The target is dynein light chain from Amniota: MGENKAEIKDTDMTDEMQKQAVQCALQALEQHSPECNVAANIKREFDRRYSPTWHCVVGRNFSSCVTHETNHFIFAYLGHVALLLFKSS

The starting binder is a nanobody: QVQLQESGGGLVQAGGSLRLSCAASGRTSSLEIMAWFRQTPGKEREFVAAILLKPPGTLYADSVKGRLTISRGNAKNTVSLQMNVLKPDDTAVYYCAANPVYNLFDMAYWGQGTQVTVSS

In silico complex, binder last:
């Protein structure tokens, strides 16, 4: 396995939360294809761990403009999958 | 189910503008995201722009960033795509799509498409 399958493009999360986001997303991708419930699984897990309300978008290539709580935003690539994960009240 | 109806397509000269609209009807309360995709013959359908329906947020393909703007329309359950400084490469069938989950790989609902043709 390569050293790192995740490329974090932009984030204001703590290092620990970044690690949890990447870990959770890699696990979801291993259990599901990108076309399935990957985003819903990541959102559900983050709502459980860090309280609602989280939003997770998966796609091939995009940039985003979202309103999020400070320290609760990450945009990353996991291979060819773009991942947007953020918390909004 | 959800039905999507696009409008606003047509023929326009390069450098011109068009505004596409998509109206969603049926069981729309479950929708989380609406998006525009486009397709030219012989090529795969390509993501253009999306808008999150519950939290504020917009997403854009890099190829259209700065020229195309997605927004909520005036009518309930309507989204618009403002297309400025159009180029011949923007010629395509534009599809509205919607999903109850935030997954751009496999959208659940699709419109019939509207043709946009940009002449030089």
């Amino acid at each position: 396995m390569g050293e790192n399958k995740a490329e974090i493009k932009d984030t204001d999360m703590t290092d620990e939360m970044q690690k949890q986001a990447v870990q959770c997303a890699l696990q979801a991708l291993e259990q599901h294809s990108p076309e399935c419930n990957v985003a819903a699984n990541i959102k559900r897990e983050f709502d459980r761990r860090y309280s609602p309300t989280w939003h997770c978008v998966v796609g091939r290539n995009f940039s985003s403009c979202v309103t999020h709580e400070t320290n609760h935003f990450i945009f990353a690539y996991l291979g060819h999958v773009a991942l947007l994960l953020f918390k909004s009240s | 189910q959800v039905q999507l109806q696009e409008s606003g397509g047509g023929l326009v000269q390069a450098g011109g503008s068009l505004r596409l609209s998509c109206a969603a009807s049926g069981r729309t309360s479950s929708l989380e995201i609406m998006a525009w995709f486009r397709q030219t013959p012989g090529k795969e359908r390509e993501f253009v722009a999306a808008i999150l329906l519950k939290p504020p947020g917009t997403l854009y393909a890099d190829s259209v960033k700065g020229r195309l703007t997605i927004s909520r329309g005036n009518a309930k359950n309507t989204v618009s795509l403002q297309m400025n400084v159009l180029k011949p490469d923007d010629t395509a069938v534009y599809y509205c799509a919607a999903n109850p989950v935030y997954n751009l790989f496999d959208m659940a609902y699709w419109g019939q498409g509207t043709q946009v043709t940009v002449s030089s």

Residues are numbered sequentially along each chain, without an antibody numbering scheme. All structures and binding effects here are computed rather than measured, and may be mistaken.

The site centres on two target strands. The binder's CDR2 and neighbouring framework lie along the one running from Phe62 to Val66, where binder Thr58 and Tyr60 make backbone hydrogen bonds to target Cys65 and Ser63. CDR3 follows the other, from target His55 to Gly59, and reaches over to target Pro34 and Glu35.

## Variant 1: Leu52Tyr/Tyr102Asn

In CDR2, Leu52 packs against target Phe86. In CDR3, Tyr102 covers target His55, Cys56 and Val57 and pairs its backbone with Val58. The replacements are predicted to destabilize the complex severely, leaving no reliable pose. Tyrosine may crowd position 52, or asparagine may cover too little of the strand.

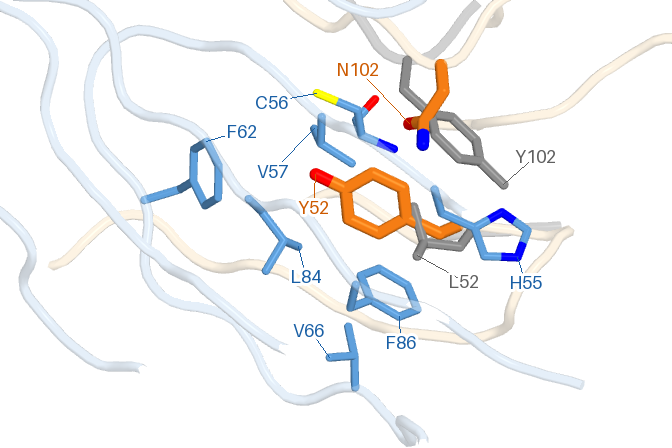
Leu52Tyr/Tyr102Asn overlaid on the starting pose near target His55, Val57 and Phe86, with old side chains gray, new ones orange and target residues blue. Each close-up shows one of several predicted models, with close polar atoms joined by dashes; the text goes by what most predictions agree on, which may be fewer bonds.

## Variant 2: Pro55Tyr/Leu59Ile

Both lie in CDR2, Pro55 against target His55 and Phe86, and Leu59 against target Phe62 and Ser64. The prediction is a large destabilization, with no trustworthy placement of the binder. Tyrosine's bulk or isoleucine's branching beside the backbone could each spoil a close fit.

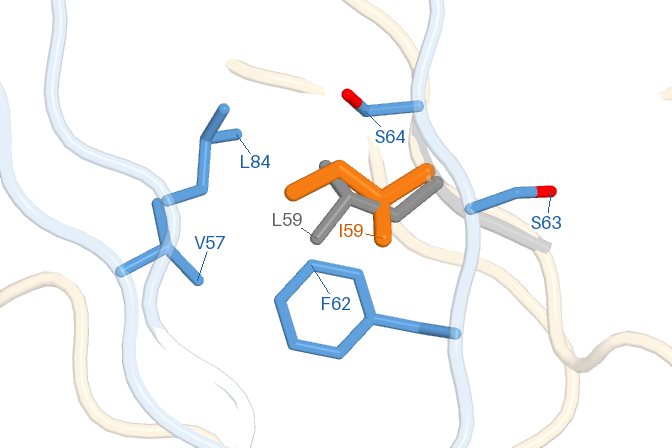
Leu59Ile beside target Val57, Phe62 and Ser64.

## Variant 3: Leu52Ile/Gly57Arg

Leu52 rests on target Phe86, while Gly57, also in CDR2, only grazes target Cys65 and Val66. This pair is predicted to destabilize the complex greatly, and its docking is unresolved. I suspect arginine lacks room where glycine approaches the strand, though the isoleucine may contribute.

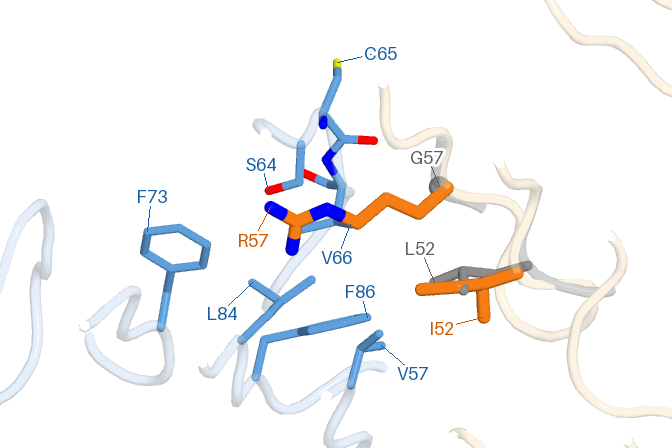
Leu52Ile/Gly57Arg overlaid on the starting pose near target Cys65, Val66 and Phe86.

## Variant 4: Ile33Thr/Pro55Ala

Ile33 in CDR1 has no lasting contact with the target, and Pro55 touches target His55 and Phe86. The complex is predicted to be much less stable, without a dependable pose. Either replacement might alter loop shape, but the contacts offer no explanation.

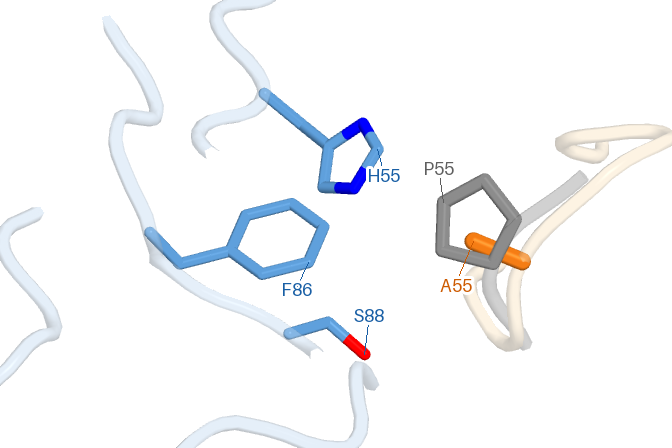
Pro55Ala overlaid on the starting pose beside target His55, Phe86 and Ser88.

## Variant 5: Ser29Phe/Pro56Arg

Ser29 in CDR1 makes no steady target contact, and Pro56 in CDR2 brushes target Val66 and Thr67. The replacements are predicted to stabilize the complex, and this becomes the running best. Phe29 also stays clear, but Arg56 forms a backbone hydrogen bond with target Thr67. That plausibly extends the strand pairing, although a contribution from Phe29 cannot be excluded.

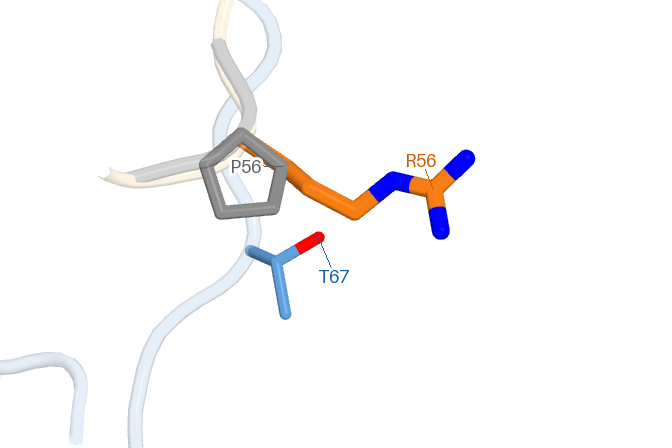
Pro56Arg beside target Thr67.

## Variant 6: Tyr102Phe/Phe105Tyr

Tyr102 lies along target His55 to Val58, and Phe105, further along CDR3, spreads over target Pro34, Glu35, Val58, Gly59, Arg60 and Val81. Moving a hydroxyl between them is predicted to destabilize the complex. Phe102 loses target Cys56, and Tyr105 hydrogen-bonds to the target's Gly59 backbone but loses Arg60. The new bond apparently does not repay the lost packing.

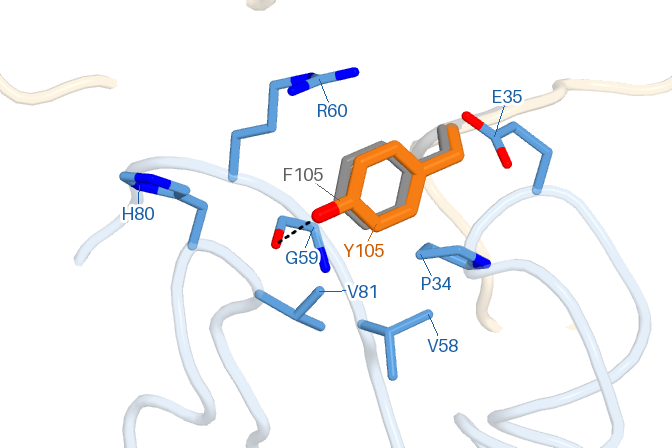
Phe105Tyr among target Pro34, Glu35, Gly59, Arg60 and Val81.

## Variant 7: Pro55Ala/Tyr102Gln

Pro55 and Tyr102 both touch target His55, the proline also meeting Phe86 and the tyrosine following the strand to Val58. The prediction is a more stable complex, so both are carried forward. Ala55 retains proline's contacts, while Gln102 keeps only target Val57 and the backbone bond to Val58. The contacts do not explain the gain, but neither ring is essential, and variant 4's outcome evidently depends on more than alanine alone.

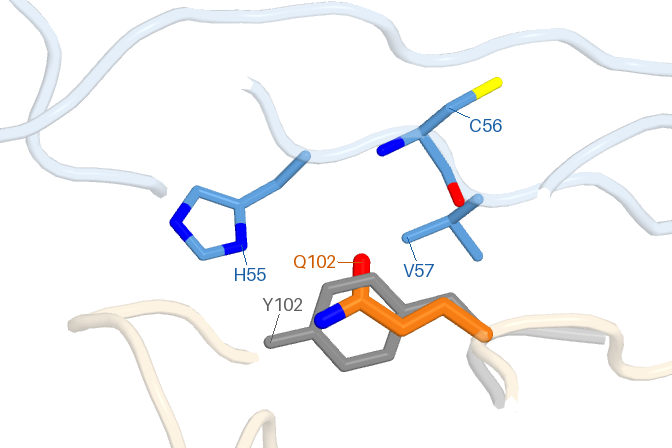
Tyr102Gln along target His55, Cys56 and Val57.

## Variant 8: Asn103Phe/Phe105Leu

Asn103 in CDR3 touches target Val58 and hydrogen-bonds to the Pro34 backbone, while Phe105 covers its broad patch from target Pro34 to Val81. Predicted stability is essentially unchanged, and the running best stands. Phe103 packs against target Glu35, Cys36 and Val58, Leu105 keeps only Gly59 and Arg60, and binder Leu104 leaves target Phe62. Gains and losses may cancel.

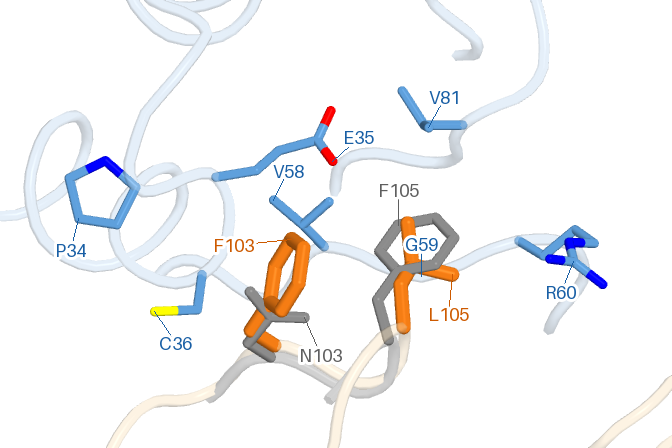
Asn103Phe/Phe105Leu near target Glu35, Cys36, Val58, Gly59 and Arg60.

## Variant 9: Leu59Tyr/Gln102Tyr

Leu59 now sits on target Val57 and Phe62, and Gln102 on target Val57 and Val58. Two tyrosines here are predicted to destabilize the complex sharply, and no convincing pose emerges. The starting design accommodates Tyr102, so crowding at 59 is a reasonable guess. However, Ala55 with Tyr102 also occurs in variant 4, and that combination could be unfavorable.

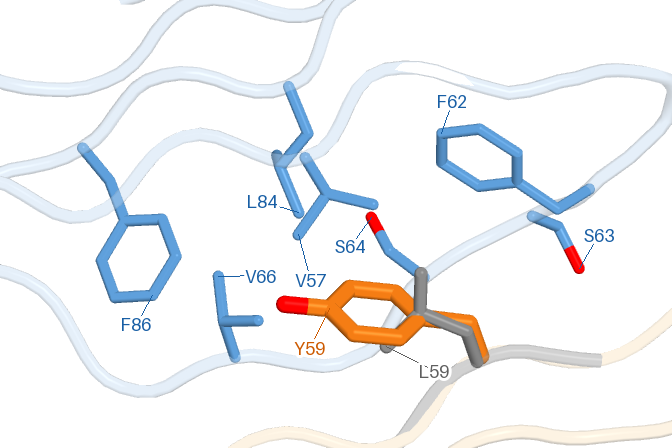
Leu59Tyr near target Val57, Phe62 and Ser64.

## Variant 10: Arg56Pro/Gln102Glu

Arg56 packs against target Thr67 and pairs with its backbone, and Gln102 packs against target Val57 and pairs with Val58. A large destabilization is predicted. Pro56 keeps the Thr67 contacts, so that bond does not require arginine. Glu102 packs against and hydrogen-bonds to target His55 but abandons Val57 and Val58, and the broken strand pairing is the likelier cost.

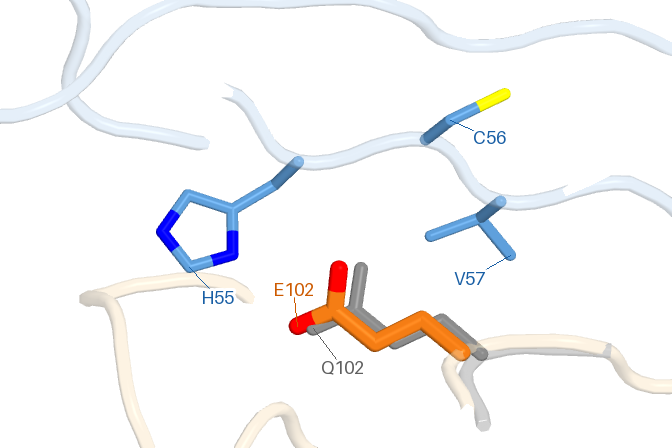
Gln102Glu along target His55, Cys56 and Val57.

## Variant 11: Gln102Val/Asn103Tyr

Gln102 holds target Val57 and the Val58 backbone, while Asn103 meets target Val58 and the Pro34 backbone. The variant is predicted to destabilize the complex heavily. Tyr103 packs much as Phe103 does and adds a hydrogen bond to target Glu35. Val102 keeps target Val57 but loses the Val58 bond, which again suggests that this pairing matters.

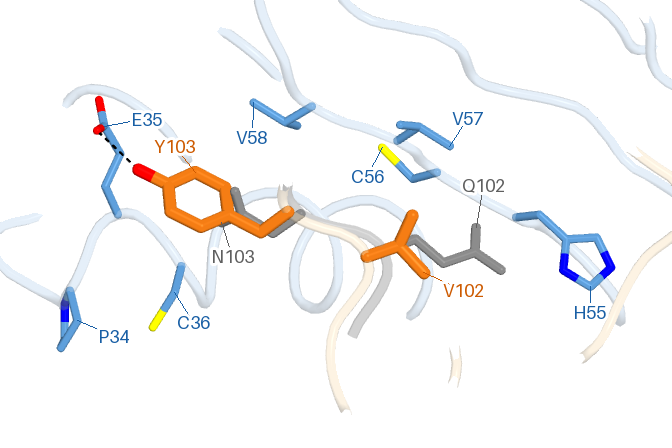
Gln102Val/Asn103Tyr near target Glu35, Cys36, Val57 and Val58.

## Variant 12: Asn103Asp/Phe105Leu

Asn103 bonds to the target's Pro34 backbone, and Phe105 spans target Pro34, Glu35, Val58 to Arg60, and Val81. These replacements are predicted to stabilize the complex and give a new running best.

Asp103 stays on target Val58 and hydrogen-bonds to Asn37, while Leu105 retains Val58 to Arg60 and Val81. Binder Val101 gains target Asn37, and Gln102 gains hydrogen bonds to target His55 and the Cys56 backbone, though Leu104 loses target Gly59 and Phe62. Variant 8 differs only at 103, so aspartate is favored over phenylalanine there, perhaps because a short polar side chain lets CDR3 settle against the strand.

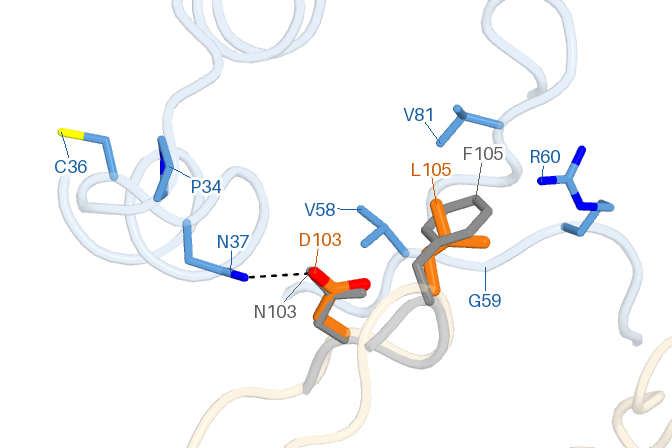
Asn103Asp/Phe105Leu near target Asn37, Val58, Arg60 and Val81.

## Variant 13: Arg56Gly/Gly57Phe

Arg56 pairs with target Thr67, and Gly57 skims target Cys65 and Val66. The predicted complex is far less stable. Phe57 reaches target His55, Val66, Phe86 and Ser88, but Gly56 detaches, Ala55 loses its contacts and Leu52 shifts from target Phe86 to Val57. The ring seems to displace its neighbours, and a new bond from binder Asp62 to target Ser63 does not compensate.

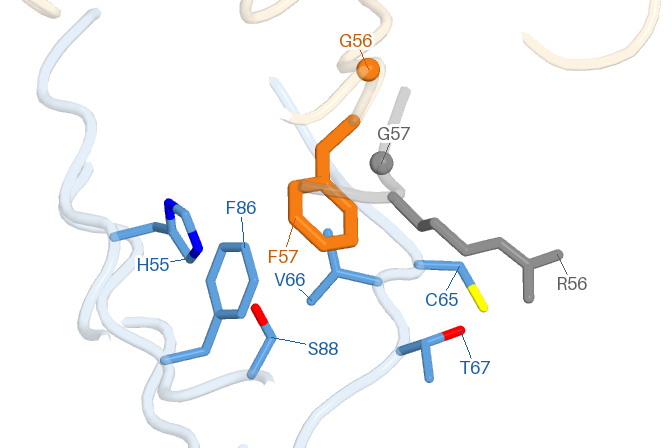
Arg56Gly/Gly57Phe near target His55, Val66, Thr67 and Phe86.

## Variant 14: Arg56Gln/Asp103Met

Arg56 bonds to the target's Thr67 backbone, while Asp103 bonds to target Asn37 and touches Val58. The pair is predicted to destabilize the complex substantially. Gln56 keeps its backbone bond and adds another hydrogen bond to Thr67. Met103 trades target Asn37 for packing on Val38, and Leu105 slips off target Val58 and Val81, so the cost probably lies in CDR3.

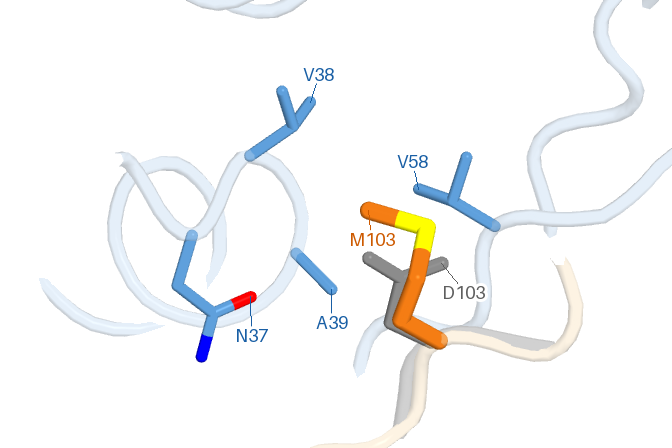
Asp103Met near target Asn37, Val38 and Val58.

## Variant 15: Leu59Arg/Leu104Trp

Both leucines touch target Val57, with Leu59 also on Phe62 and Leu104, in CDR3, paired to the Val58 backbone. Severe destabilization is predicted, with no credible docking. Charge at one position and bulk at the other could each disrupt this shared hydrophobic patch.

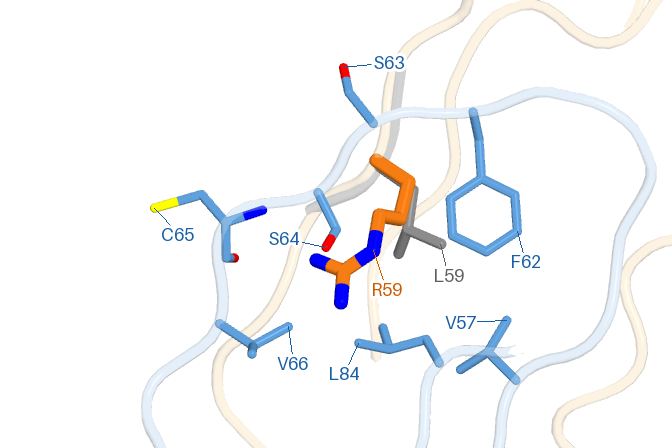
Leu59Arg overlaid on the earlier pose near target Val57, Phe62 and Ser64.

## Variant 16: Ala55Gln/Arg56His

Ala55 rests against target His55 and Phe86, and Arg56 pairs with target Thr67. The replacements are predicted to destabilize the complex greatly. Gln55 hydrogen-bonds to target His55 but leaves Phe86, His56 loses its hold, and Leu52 picks up target Val57. Gln102 loses its bonds to target His55 and Cys56, so the two glutamines may be competing for one histidine.

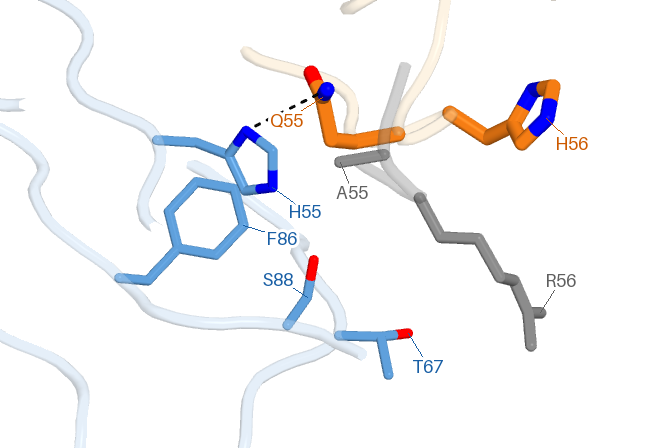
Ala55Gln/Arg56His near target His55, Thr67 and Phe86.

## Variant 17: Leu52Phe/Leu59His

Leu52 packs against target Phe86, and Leu59 against target Val57 and Phe62. Again the prediction is a large destabilization. Phe52 adds target Val57, while His59 leaves the hydrophobic patch to hydrogen-bond with target Ser64. Asp103 gains packing on target Asn37, but Ala55 and Arg56 lose their contacts, suggesting that the rings push CDR2 out of position.

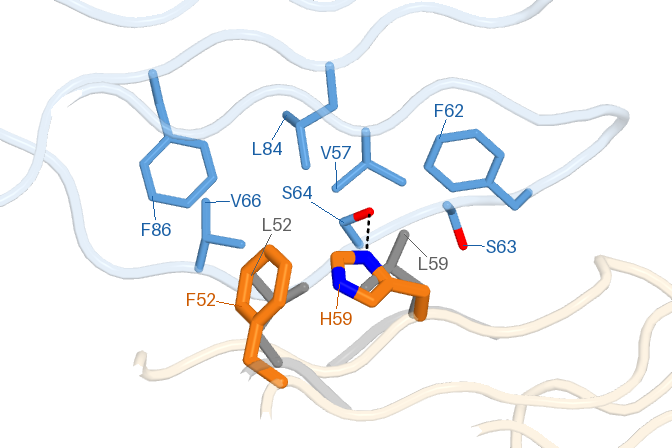
Leu52Phe/Leu59His near target Val57, Phe62, Ser64 and Phe86.

## Variant 18: Arg56Lys/Leu105Tyr

Arg56 pairs with target Thr67, and Leu105 covers target Val58 to Arg60 and Val81. The variant is predicted to destabilize the complex. Yet both new residues keep these contacts, Lys56 adding packing on Thr67 and Tyr105 a bond to the Gly59 backbone, while Asp103 and Leu104 gain packing on target Asn37 and Phe62. The contacts do not explain the loss, though variant 6 also hints that a hydroxyl at 105 is unhelpful.

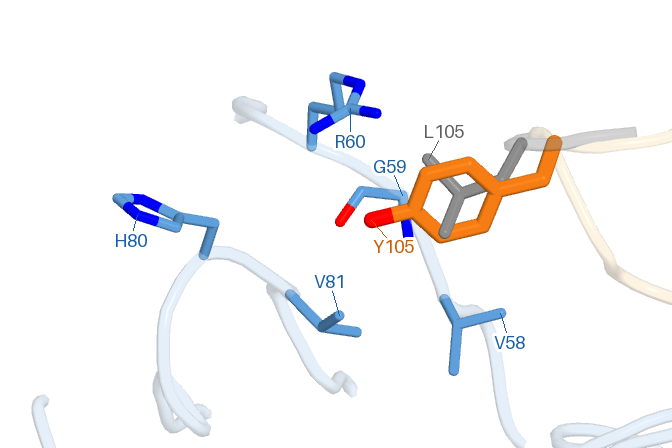
Leu105Tyr among target Val58, Gly59, Arg60 and Val81.

## Variant 19: Gly57Arg/Leu104Asp

Gly57 lightly contacts target Cys65 and Val66, while Leu104 packs against target Val57 and pairs with Val58. The complex is predicted to be strongly destabilized, and its pose is uncertain. Arginine may be too large at 57, and aspartate would put a charge against a hydrophobic surface.

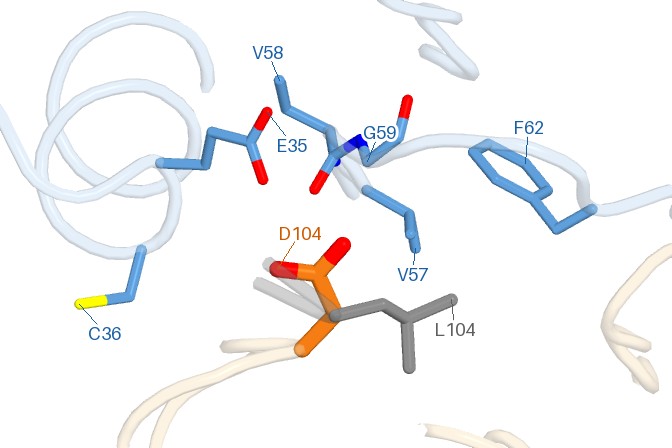
Leu104Asp near target Val57, Val58 and Phe62.

## What the target wants

The best design is variant 12, carrying Ser29Phe/Pro55Ala/Pro56Arg/Tyr102Gln/Asn103Asp/Phe105Leu. It is predicted to form a far more stable complex than the starting binder, with a confidently modelled interface.

Its sequence is: QVQLQESGGGLVQAGGSLRLSCAASGRTFSLEIMAWFRQTPGKEREFVAAILLKARGTLYADSVKGRLTISRGNAKNTVSLQMNVLKPDDTAVYYCAANPVQDLLDMAYWGQGTQVTVSS

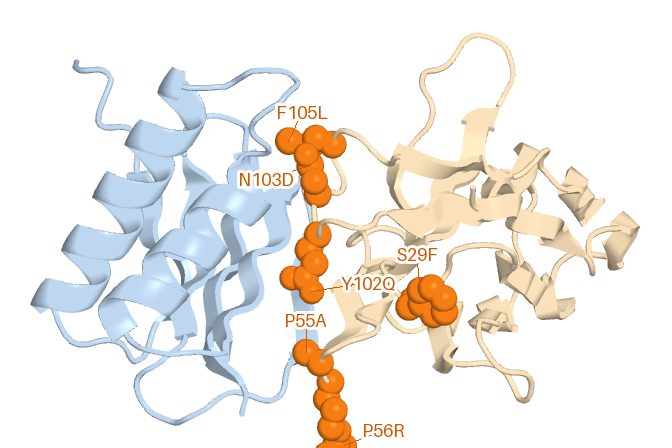
The final complex, with the target pale blue, the binder pale orange and side chains that differ from the start as orange spheres.

The predictions favor backbone pairing along both target strands. Binder Arg56, Thr58 and Tyr60 bond to target Thr67, Cys65 and Ser63, while Gln102 and Leu104 bond to target Val58. Between the strands they favor hydrophobic packing, with leucines at binder positions 52, 59 and 104 and framework Phe47 covering target Val57, Phe62 and Phe86. Position 55 appears to need a small side chain, and 57 is best left as glycine.

In CDR3, the predictions favor glutamine at 102 to reach target His55 and Cys56, a short polar aspartate at 103 for target Asn37, and a nonpolar residue at 105 over target Val58 and Val81. They disfavor bulk or charge around the central leucines, tyrosine at 105, and new side-chain contacts gained at the expense of backbone pairing. Because the replacements come in pairs, most of these single-position preferences remain inferences.